Interviewer: The target is a bacterial hydroxyacylglutathione hydrolase: MIKIQQIPVLTDNYIYLIHDTESMETTVVDPAVAEPVLACLNQNGWQLNTILNTHHHGDHVGGNLELKQQTGCKIIGSALDMVRIPAIDSGCNEGDIIKLGQHNIQVIECSGHTTGHIAFYIAAADALFCGDTLFAMGCGRLFEGSAEQMWQSLSKFTTLPSETKIYCAHEYTAANAQFALSVEPNNHDLLSTIEHVQQLRANNQATVPTTLAQELATNPFLRPNSLDIQNTLDMQGASELAVFTELRTRKNHF

The starting design is an 88-residue minibinder: MEVDFDKYEAVYTLDINGDKTIAIALEVYEDYNQNGEDVGYYEIYVFVKPADEEEFYAVGVMSFSELDDGMTLEEALEEAEEVAEEYA

This is the structural model for those sequences.
Amino acid sequence: MIKIQQIPVLTDNYIYLIHDTESMETTVVDPAVAEPVLACLNQNGWQLNTILNTHHHGDHVGGNLELKQQTGCKIIGSALDMVRIPAIDSGCNEGDIIKLGQHNIQVIECSGHTTGHIAFYIAAADALFCGDTLFAMGCGRLFEGSAEQMWQSLSKFTTLPSETKIYCAHEYTAANAQFALSVEPNNHDLLSTIEHVQQLRANNQATVPTTLAQELATNPFLRPNSLDIQNTLDMQGASELAVFTELRTRKNHF
Amino acid sequence: MEVDFDKYEAVYTLDINGDKTIAIALEVYEDYNQNGEDVGYYEIYVFVKPADEEEFYAVGVMSFSELDDGMTLEEALEEAEEVAEEYA
């Protein structure tokens, strides 16, 4: 059985600790800091085998060196980030498989936010760990990539099973929902989801993971074909990429 | 893989007693505030090249931003220099 523990750290980051109860192997995704991870490992009696980094930014890799020193774990990230990810042991590429006991972790390249950005998909857990590429009701800023790269990356995720849980790296949902409402004001699924998000955040509860089904219904960056979005943008009949690009540009200034 | 130091806004190098070279490199990304004004997002890398090796590898990355931390480019340059002094 695969157990996933969400560890909130810094202002709005999530670390994901993934444990397979059959093999007793433990993997962590994007450890921003080391101590909360070490505390969780100790509380559960778990040994850390692997760090998986989605990308090189400091708030995703800040715990890498200390965790490796304390646990002897291996650090895996994109082959494109071998220079930038601290203490990295190996690089991976699109379609590579990383093992968690007998389970497969499939690597999906998803450039856009950064050049070397990757996601980790675990079919046995119905889980996608997508870092800063896809958020609940949002997507990452384009620091190193183009809108076309990000659109292609997001389109890969839409081919996954609709009940796939989306484990993104930040608690941005409430802010993202305000932008989503500004560009798709007549989306009833969005309006219902905003009410639920507000209730969770009022109680200091996480809004992540979400599901791919929910994101397809509410996330404007997955909905460039929405007539409501296109009408609001005055882009009726524009290509999906053109609508996506305008959404990303408006979000940057929102 | 080889570090391309020409891409960084600033690089501070230190020789540690002939045992290793430390390079502190500042990368600057463009970000935006709610008024649409350009603000900085900064990554400070710590690279190490041991004397018996030919290539640098990363041992640390620190992130700062004008939006969350109030950090200007001038302050980010100072922070990178201060990080370098901690290894001196």
């Amino acid at each position: 059985m695969i157990k996933i523990q969400q560890i909130p750290v810094l202002t709005d980051n999530y670390i994901y600790l993934i444990h397979d109860t059959e093999s007793m192997e433990t993997t962590v995704v994007d450890p921003a800091v080391a101590e909360p991870v070490l505390a969780c490992l100790n509380q559960n009696g778990w040994q850390l085998n692997t760090i998986l980094n989605t990308h090189h930014h400091g708030d995703h890799v800040g715990g890498n060196l200390e965790l490796k020193q304390q646990t002897g774990c291996k650090i895996i990230g994109s082959a494109l980030d071998m220079v930038r990810i601290p203490a990295i042991d190996s690089g991976c590429n699109e379609g590579d498989i990383i093992k968690l006991g007998q389970h497969n972790i499939q690597v999906i390249e998803c450039s856009g936010h950064t050049t070397g950005h990757i996601a980790f998909y675990i079919a046995a857990a119905d889980a996608l760990f997508c870092g800063d590429t896809l958020f609940a009701m949002g997507c990452g800023r384009l620091f190193e990539g183009s809108a076309e790269q990000m659109w292609q990356s997001l389109s890969k995720f839409t081919t996954l099973p609709s009940e796939t849980k989306i484990y993104c790296a930040h608690e941005y949902t409430a802010a993202n929902a305000q932008f989503a409402l500004s560009v798709e004001p007549n989306n009833h699924d969005l309006l219902s989801t905003i009410e639920h998000v507000q209730q969770l955040r009022a109680n200091n509860q996480a809004t992540v993971p979400t599901t791919l089904a929910q994101e397809l219904a509410t996330n404007p960056f997955l909905r460039p074909n929405s007539l409501d979005i296109q009408n609001t943008l005055d882009m009726q009949g524009a290509s999906e990429l053109a609508v996506f690009t305008e959404l990303r540009t408006r979000k940057n200034h929102f | 893989m080889e570090v391309d130091f020409d891409k960084y806004e600033a690089v501070y190098t230190l020789d540690i007693n002939g045992d290793k070279t430390i390079a502190i490199a500042l990368e600057v990304y463009e970000d935006y505030n709610q008024n649409g004004e350009d603000v900085g997002y900064y990554e400070i890398y710590v690279f190490v090249k041991p004397a018996d090796e030919e290539e640098f590898y990363a041992v640390g990355v620190m992130s700062f931003s004008e939006l969350d931390d109030g950090m200007t480019l001038e302050e980010a340059l100072e922070e990178a220099e201060e990080v370098a002094e901690e290894y001196a």

Where do they meet?

Designer: Binder strands and loops lie across the target's H56 to G58, M82 to A87, R141 to E144, and H253. All the structures and binding outcomes here are computed, and none is measured.

Interviewer: Take the binder replacements E54P, A58L and V61S. E54 has no lasting contact, A58 rests on target R84 with a backbone hydrogen bond to A87, and V61 sits against target G58, V61 and P86. Is this design a poorer binder than the start?

Designer: Yes, it is predicted to be far poorer, so the start remains the incumbent. L58 reaches target R84, I85 and P86 but loses the backbone bond, while S61 only grazes the surface. Either change could be responsible, as could the proline.

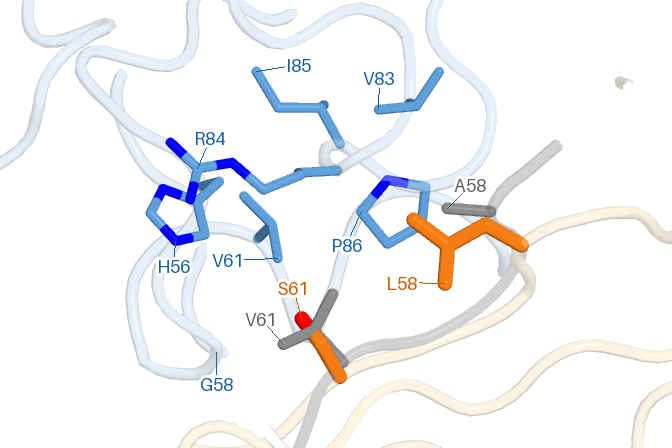
A58L and V61S beside target G58, V61, R84, I85 and P86, with old side chains gray, new ones orange and target residues blue. These views use one predicted model apiece and draw its polar contacts as dashes; the description keeps to bonds found in a majority of the models.

Interviewer: Do Y45F, A58S and G60R help or hurt? Y45 lies against target H56 and R84 and hydrogen-bonds to H56, A58 rests on R84, and G60 skims P86.

Designer: They help in the prediction, and this becomes the incumbent. F45 keeps the packing without the hydroxyl, and binder E43 now bonds to target H56. S58 keeps the A87 backbone bond and adds a hydrogen bond to R84's backbone, while R60 hardly engages. A small hydroxyl plausibly suits that exposed backbone, though the credit is shared.

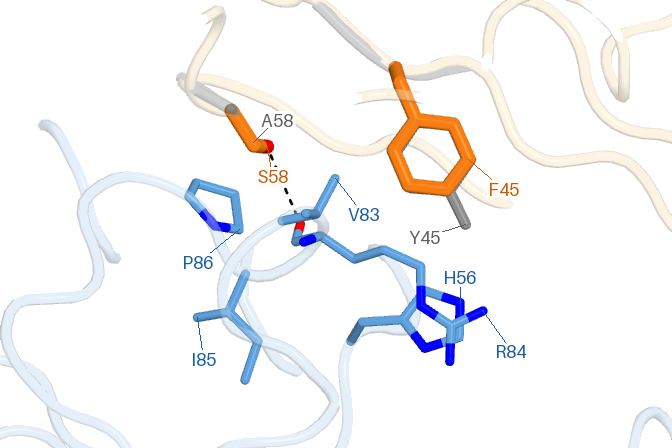
A58S and Y45F near target H56, V83 and R84.

Interviewer: What's the likely effect of Q34A and S58L? Q34 brushes target H253 and F254, and S58 makes those backbone bonds.

Designer: Likely a large loss in binding. A34 has no stable contact, and L58 again trades hydrogen bonds for packing against target R84, I85 and P86. Leucine may be too bulky to let the backbones meet.

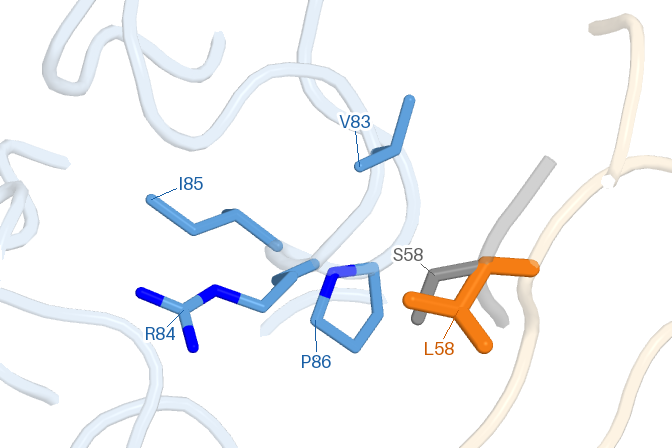
S58L beside target R84, I85 and P86.

Interviewer: Y41 hydrogen-bonds to target H57 and lies against H57 and F143, while binder V61 covers target G58, V61 and P86. Is the Y41V, V61N design a poorer binder than the incumbent?

Designer: Yes, far poorer by prediction, and it cannot be placed reliably on the target. Valine may be too short at 41, or asparagine too polar for the greasy patch under 61.

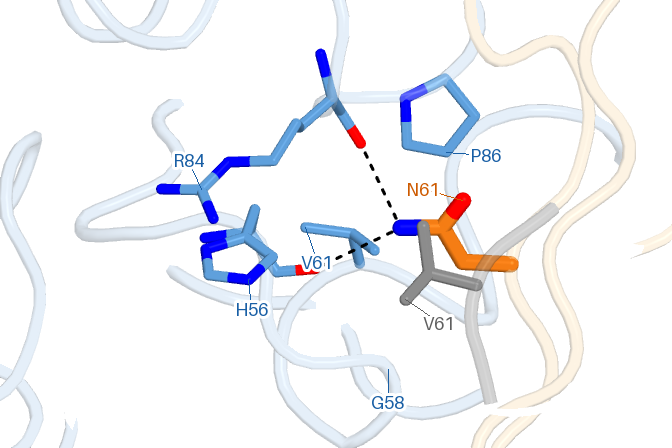
V61N near target G58, V61 and P86.

Interviewer: E2, G36 and R60 only graze target V83, H253 and P86, respectively. Do E2I, G36Y and R60W help or hurt?

Designer: They are predicted to hurt badly. Y36 settles against target H253, but I2 and W60 stay peripheral, and binder Y29 loses its hydrogen bond to target E144. Other contacts shift too, so the bulk may be disturbing the fit.

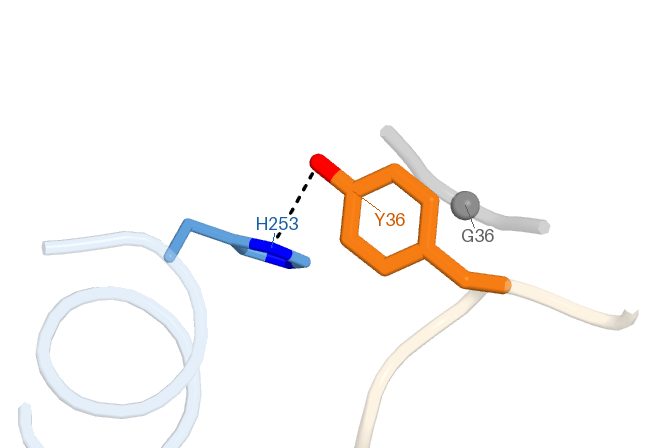
G36Y beside target H253, with the old binder laid onto the new pose.

Interviewer: What's the likely effect of E2D, Y41L and L67A? E2 skims target V83, Y41 engages H57 and F143, and L67 skims R141.

Designer: Likely no real change, so the incumbent stays. D2 remains marginal and A67 loses touch. L41 gives up target H57 but keeps F143, suggesting that a sufficiently long hydrophobic side chain can serve there.

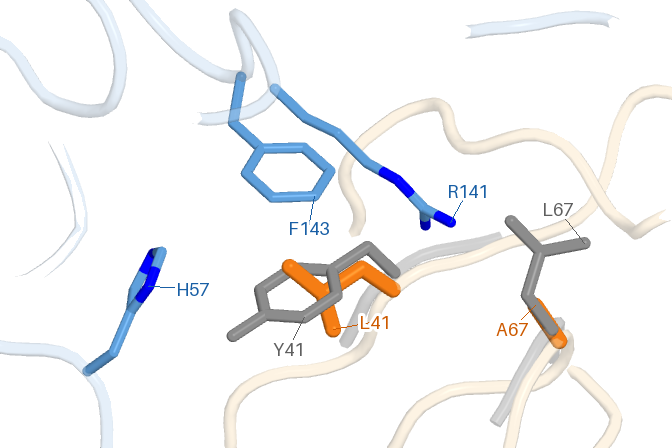
Y41L and L67A near target H57, R141 and F143.

Interviewer: M1 rests on target V83, and L67 is at the fringe of R141. Is the M1R, L67F design a poorer binder?

Designer: Yes, the model makes it far poorer. Yet R1 still rests on target V83 and F67 still skims R141, so the contacts don't explain it.

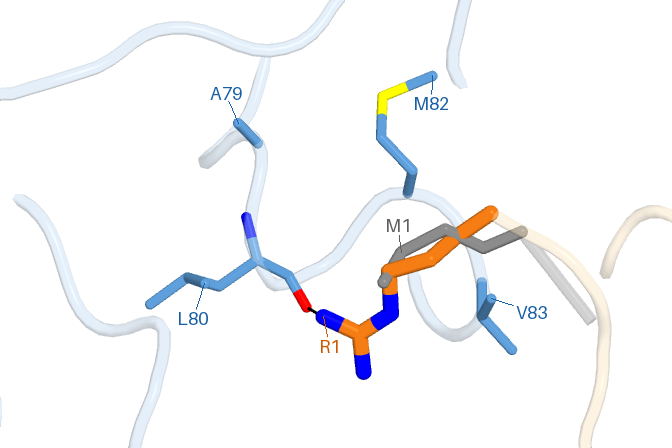
M1R near target M82 and V83.

Interviewer: Do E43Q and L67Q help or hurt? E43 hydrogen-bonds to target H56 and H57, close to the like-charged E144, and L67 brushes R141.

Designer: They hurt greatly in the prediction, leaving no dependable pose. The histidines may favor a carboxylate over an amide, although L67Q could contribute.

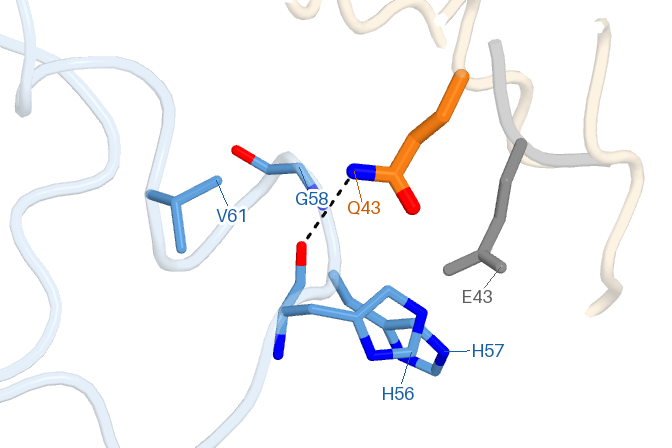
E43Q beside target H56 and H57.

Interviewer: What's the likely effect of E2N, Y41L and E43K? E2 grazes target V83, Y41 meets H57 and F143, and E43 bonds to H56 and H57.

Designer: Likely a large loss, again without a trustworthy pose. Y41L was tolerated earlier, so suspicion falls on lysine, which cannot accept hydrogen bonds as glutamate does.

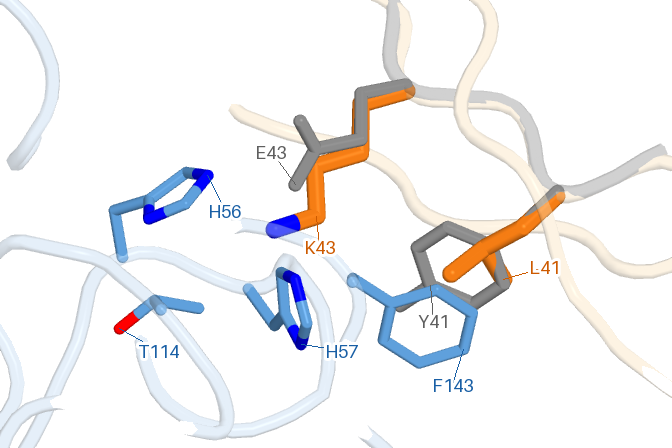
E43K and Y41L near target H56, H57 and F143, with the variant laid onto the earlier design's pose.

Interviewer: N33 lightly touches target N252 and H253, and Y41 still meets H57 and F143. Is the N33Y, Y41F design a poorer binder?

Designer: No, it is predicted to bind better and becomes the incumbent. Y33 lies against target L142, with a backbone hydrogen bond to N252. F41 keeps its packing without the hydrogen bond to H57, and binder D68 gains a salt bridge to target R141. More hydrophobic contact may help, but neither replacement is isolated.

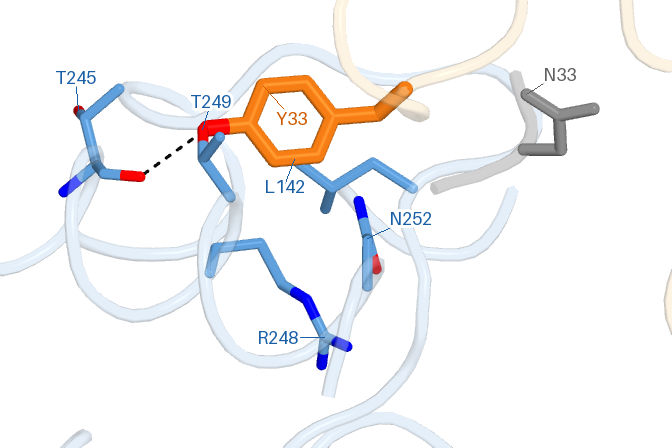
N33Y near target L142 and N252, with the old binder laid onto the new pose.

Interviewer: Do Q34K and V46S help or hurt? Q34 brushes target N252 and H253, and V46 has no regular contact.

Designer: They are predicted to hurt. K34 just skims target N252 and S46 stays out of contact, so the interface says little. Serine might weaken the binder's strand, where valine generally fits well.

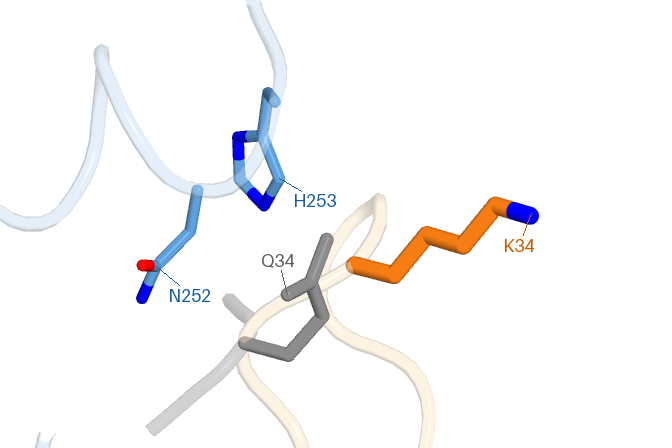
Q34K beside target N252 and H253.

Interviewer: What's the likely effect of Q34K with E43Q? Q34 is at that same edge, and E43 now bonds to and rests on target H56.

Designer: Likely a large loss. K34 grazes target H253, and Q43 keeps the H56 bond but not the packing. Removing the charge near target E144 brings no apparent benefit, perhaps because that charge strengthens the histidine interaction.

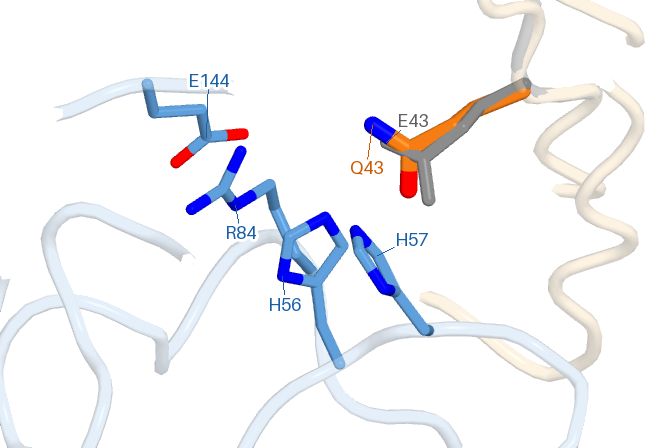
E43Q near target H56, H57, R84 and E144.

Interviewer: M1 covers target M82 and V83, Y33 engages L142 and N252, and Y57 has no lasting contact. Is the M1Q, Y33N, Y57K design a poorer binder?

Designer: No, it is predicted to be about equivalent, and the incumbent stays. Q1 keeps target V83 and bonds to A79's backbone, N33 only brushes N252 and H253, and K57 stays clear. Y33 therefore looks dispensable, unless the other replacements compensate.

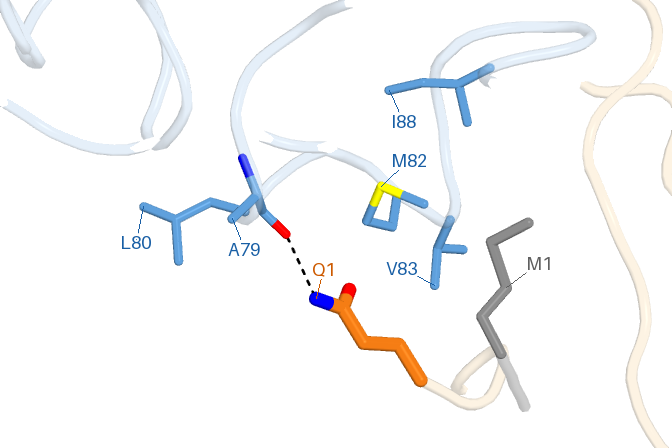
M1Q near target A79, M82 and V83.

Interviewer: Do K7L, S58A and A88Q help or hurt? Of the old residues, only S58 steadily meets the target, bonding to the backbones of R84 and A87.

Designer: They hurt a great deal, by prediction. A58 keeps the A87 bond and rests on target R84, but loses the hydrogen bond there. That supports a role for serine's hydroxyl, though L7 and Q88, still out of contact, could affect the fold.

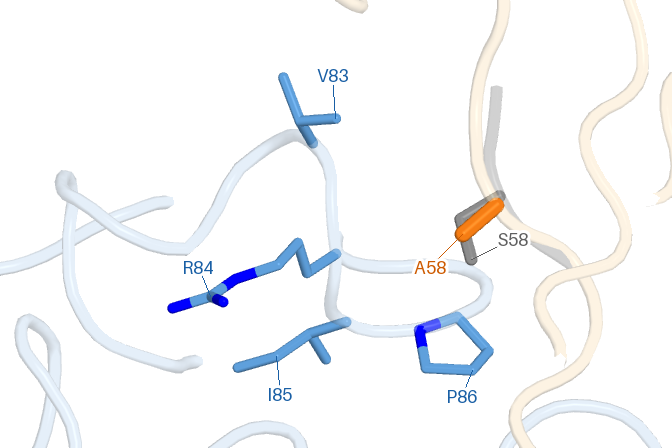
S58A beside target R84, I85 and P86.

Interviewer: What's the likely effect of M1Q, I16V and E43Q? M1 covers target M82 and V83, I16 has no stable contact, and E43 holds H56.

Designer: Likely a loss in binding. Q1 retains target V83, V16 stays clear, and Q43 bonds to H56 without packing there. M1Q was tolerated before, which points toward E43Q without excluding I16V.

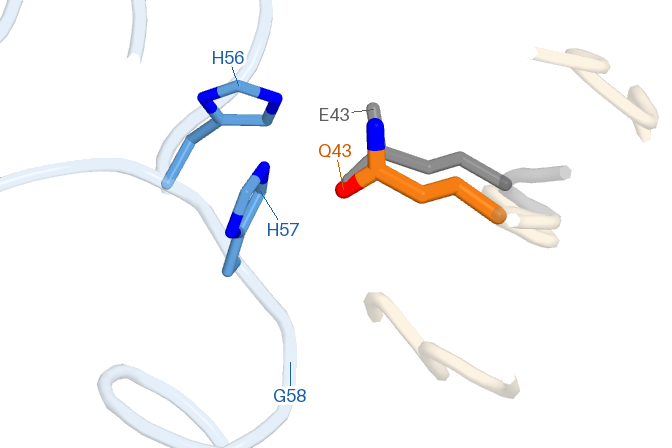
E43Q beside target H56, H57 and G58.

Interviewer: With E43 holding target H56 and V59 skimming L65 and P86, is the E43Q, V59E design a poorer binder?

Designer: Yes, it is predicted to be far poorer. Q43 bonds to target H56 and rests on H57, while E59 puts a charge against the hydrophobic L65. Binder Y29 loses its bond to target R84, and D68 its bridge to R141. Both replacements may cost something.

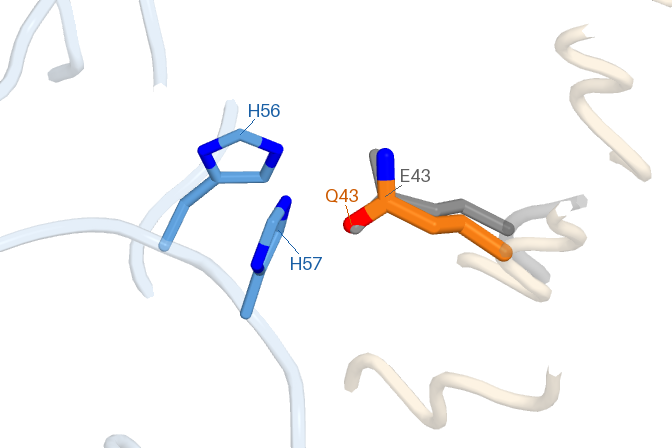
E43Q beside target H56 and H57.

Interviewer: Which design is best overall?

Designer: The one carrying N33Y, Y41F, Y45F, A58S and G60R. It is predicted to bind far better than the start, with a confidently modelled interface: MEVDFDKYEAVYTLDINGDKTIAIALEVYEDYYQNGEDVGFYEIFVFVKPADEEEFYSVRVMSFSELDDGMTLEEALEEAEEVAEEYA

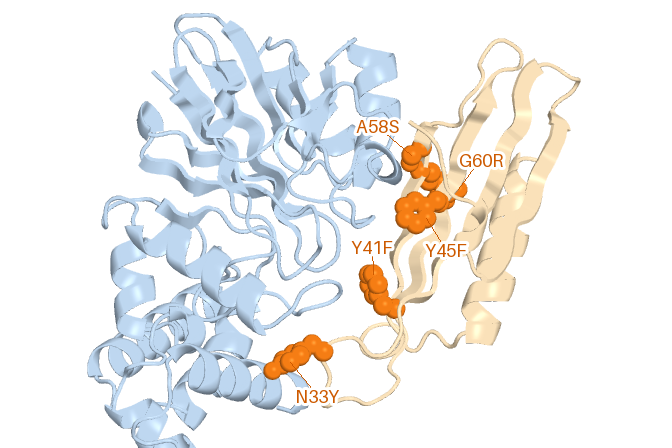
The final complex, with the target pale blue, the binder pale orange and side chains that differ from the start as orange spheres.

Interviewer: What does this target want from a binder?

Designer: The predictions favor glutamate at binder position 43 against target H56, serine at 58 against the R84 and A87 backbones, and valine at 61 over target G58, V61 and P86. They favor phenylalanine at 41, against H57 and F143, and at 45, against H56 and R84, though leucine can serve at 41. Around that core, binder F47 covers target V83, Y29 bonds to R84, and D68 pairs with R141, though none of these is varied. Positions 1 and 33 appear to allow some choice.

The predictions disfavor glutamine or lysine at 43, leucine at 58, and polar residues at 61, and extra bulk at the rim brings no dependable gain. Since every design combines replacements, these preferences are inferences, best supported where they recur, as at 43 and 58.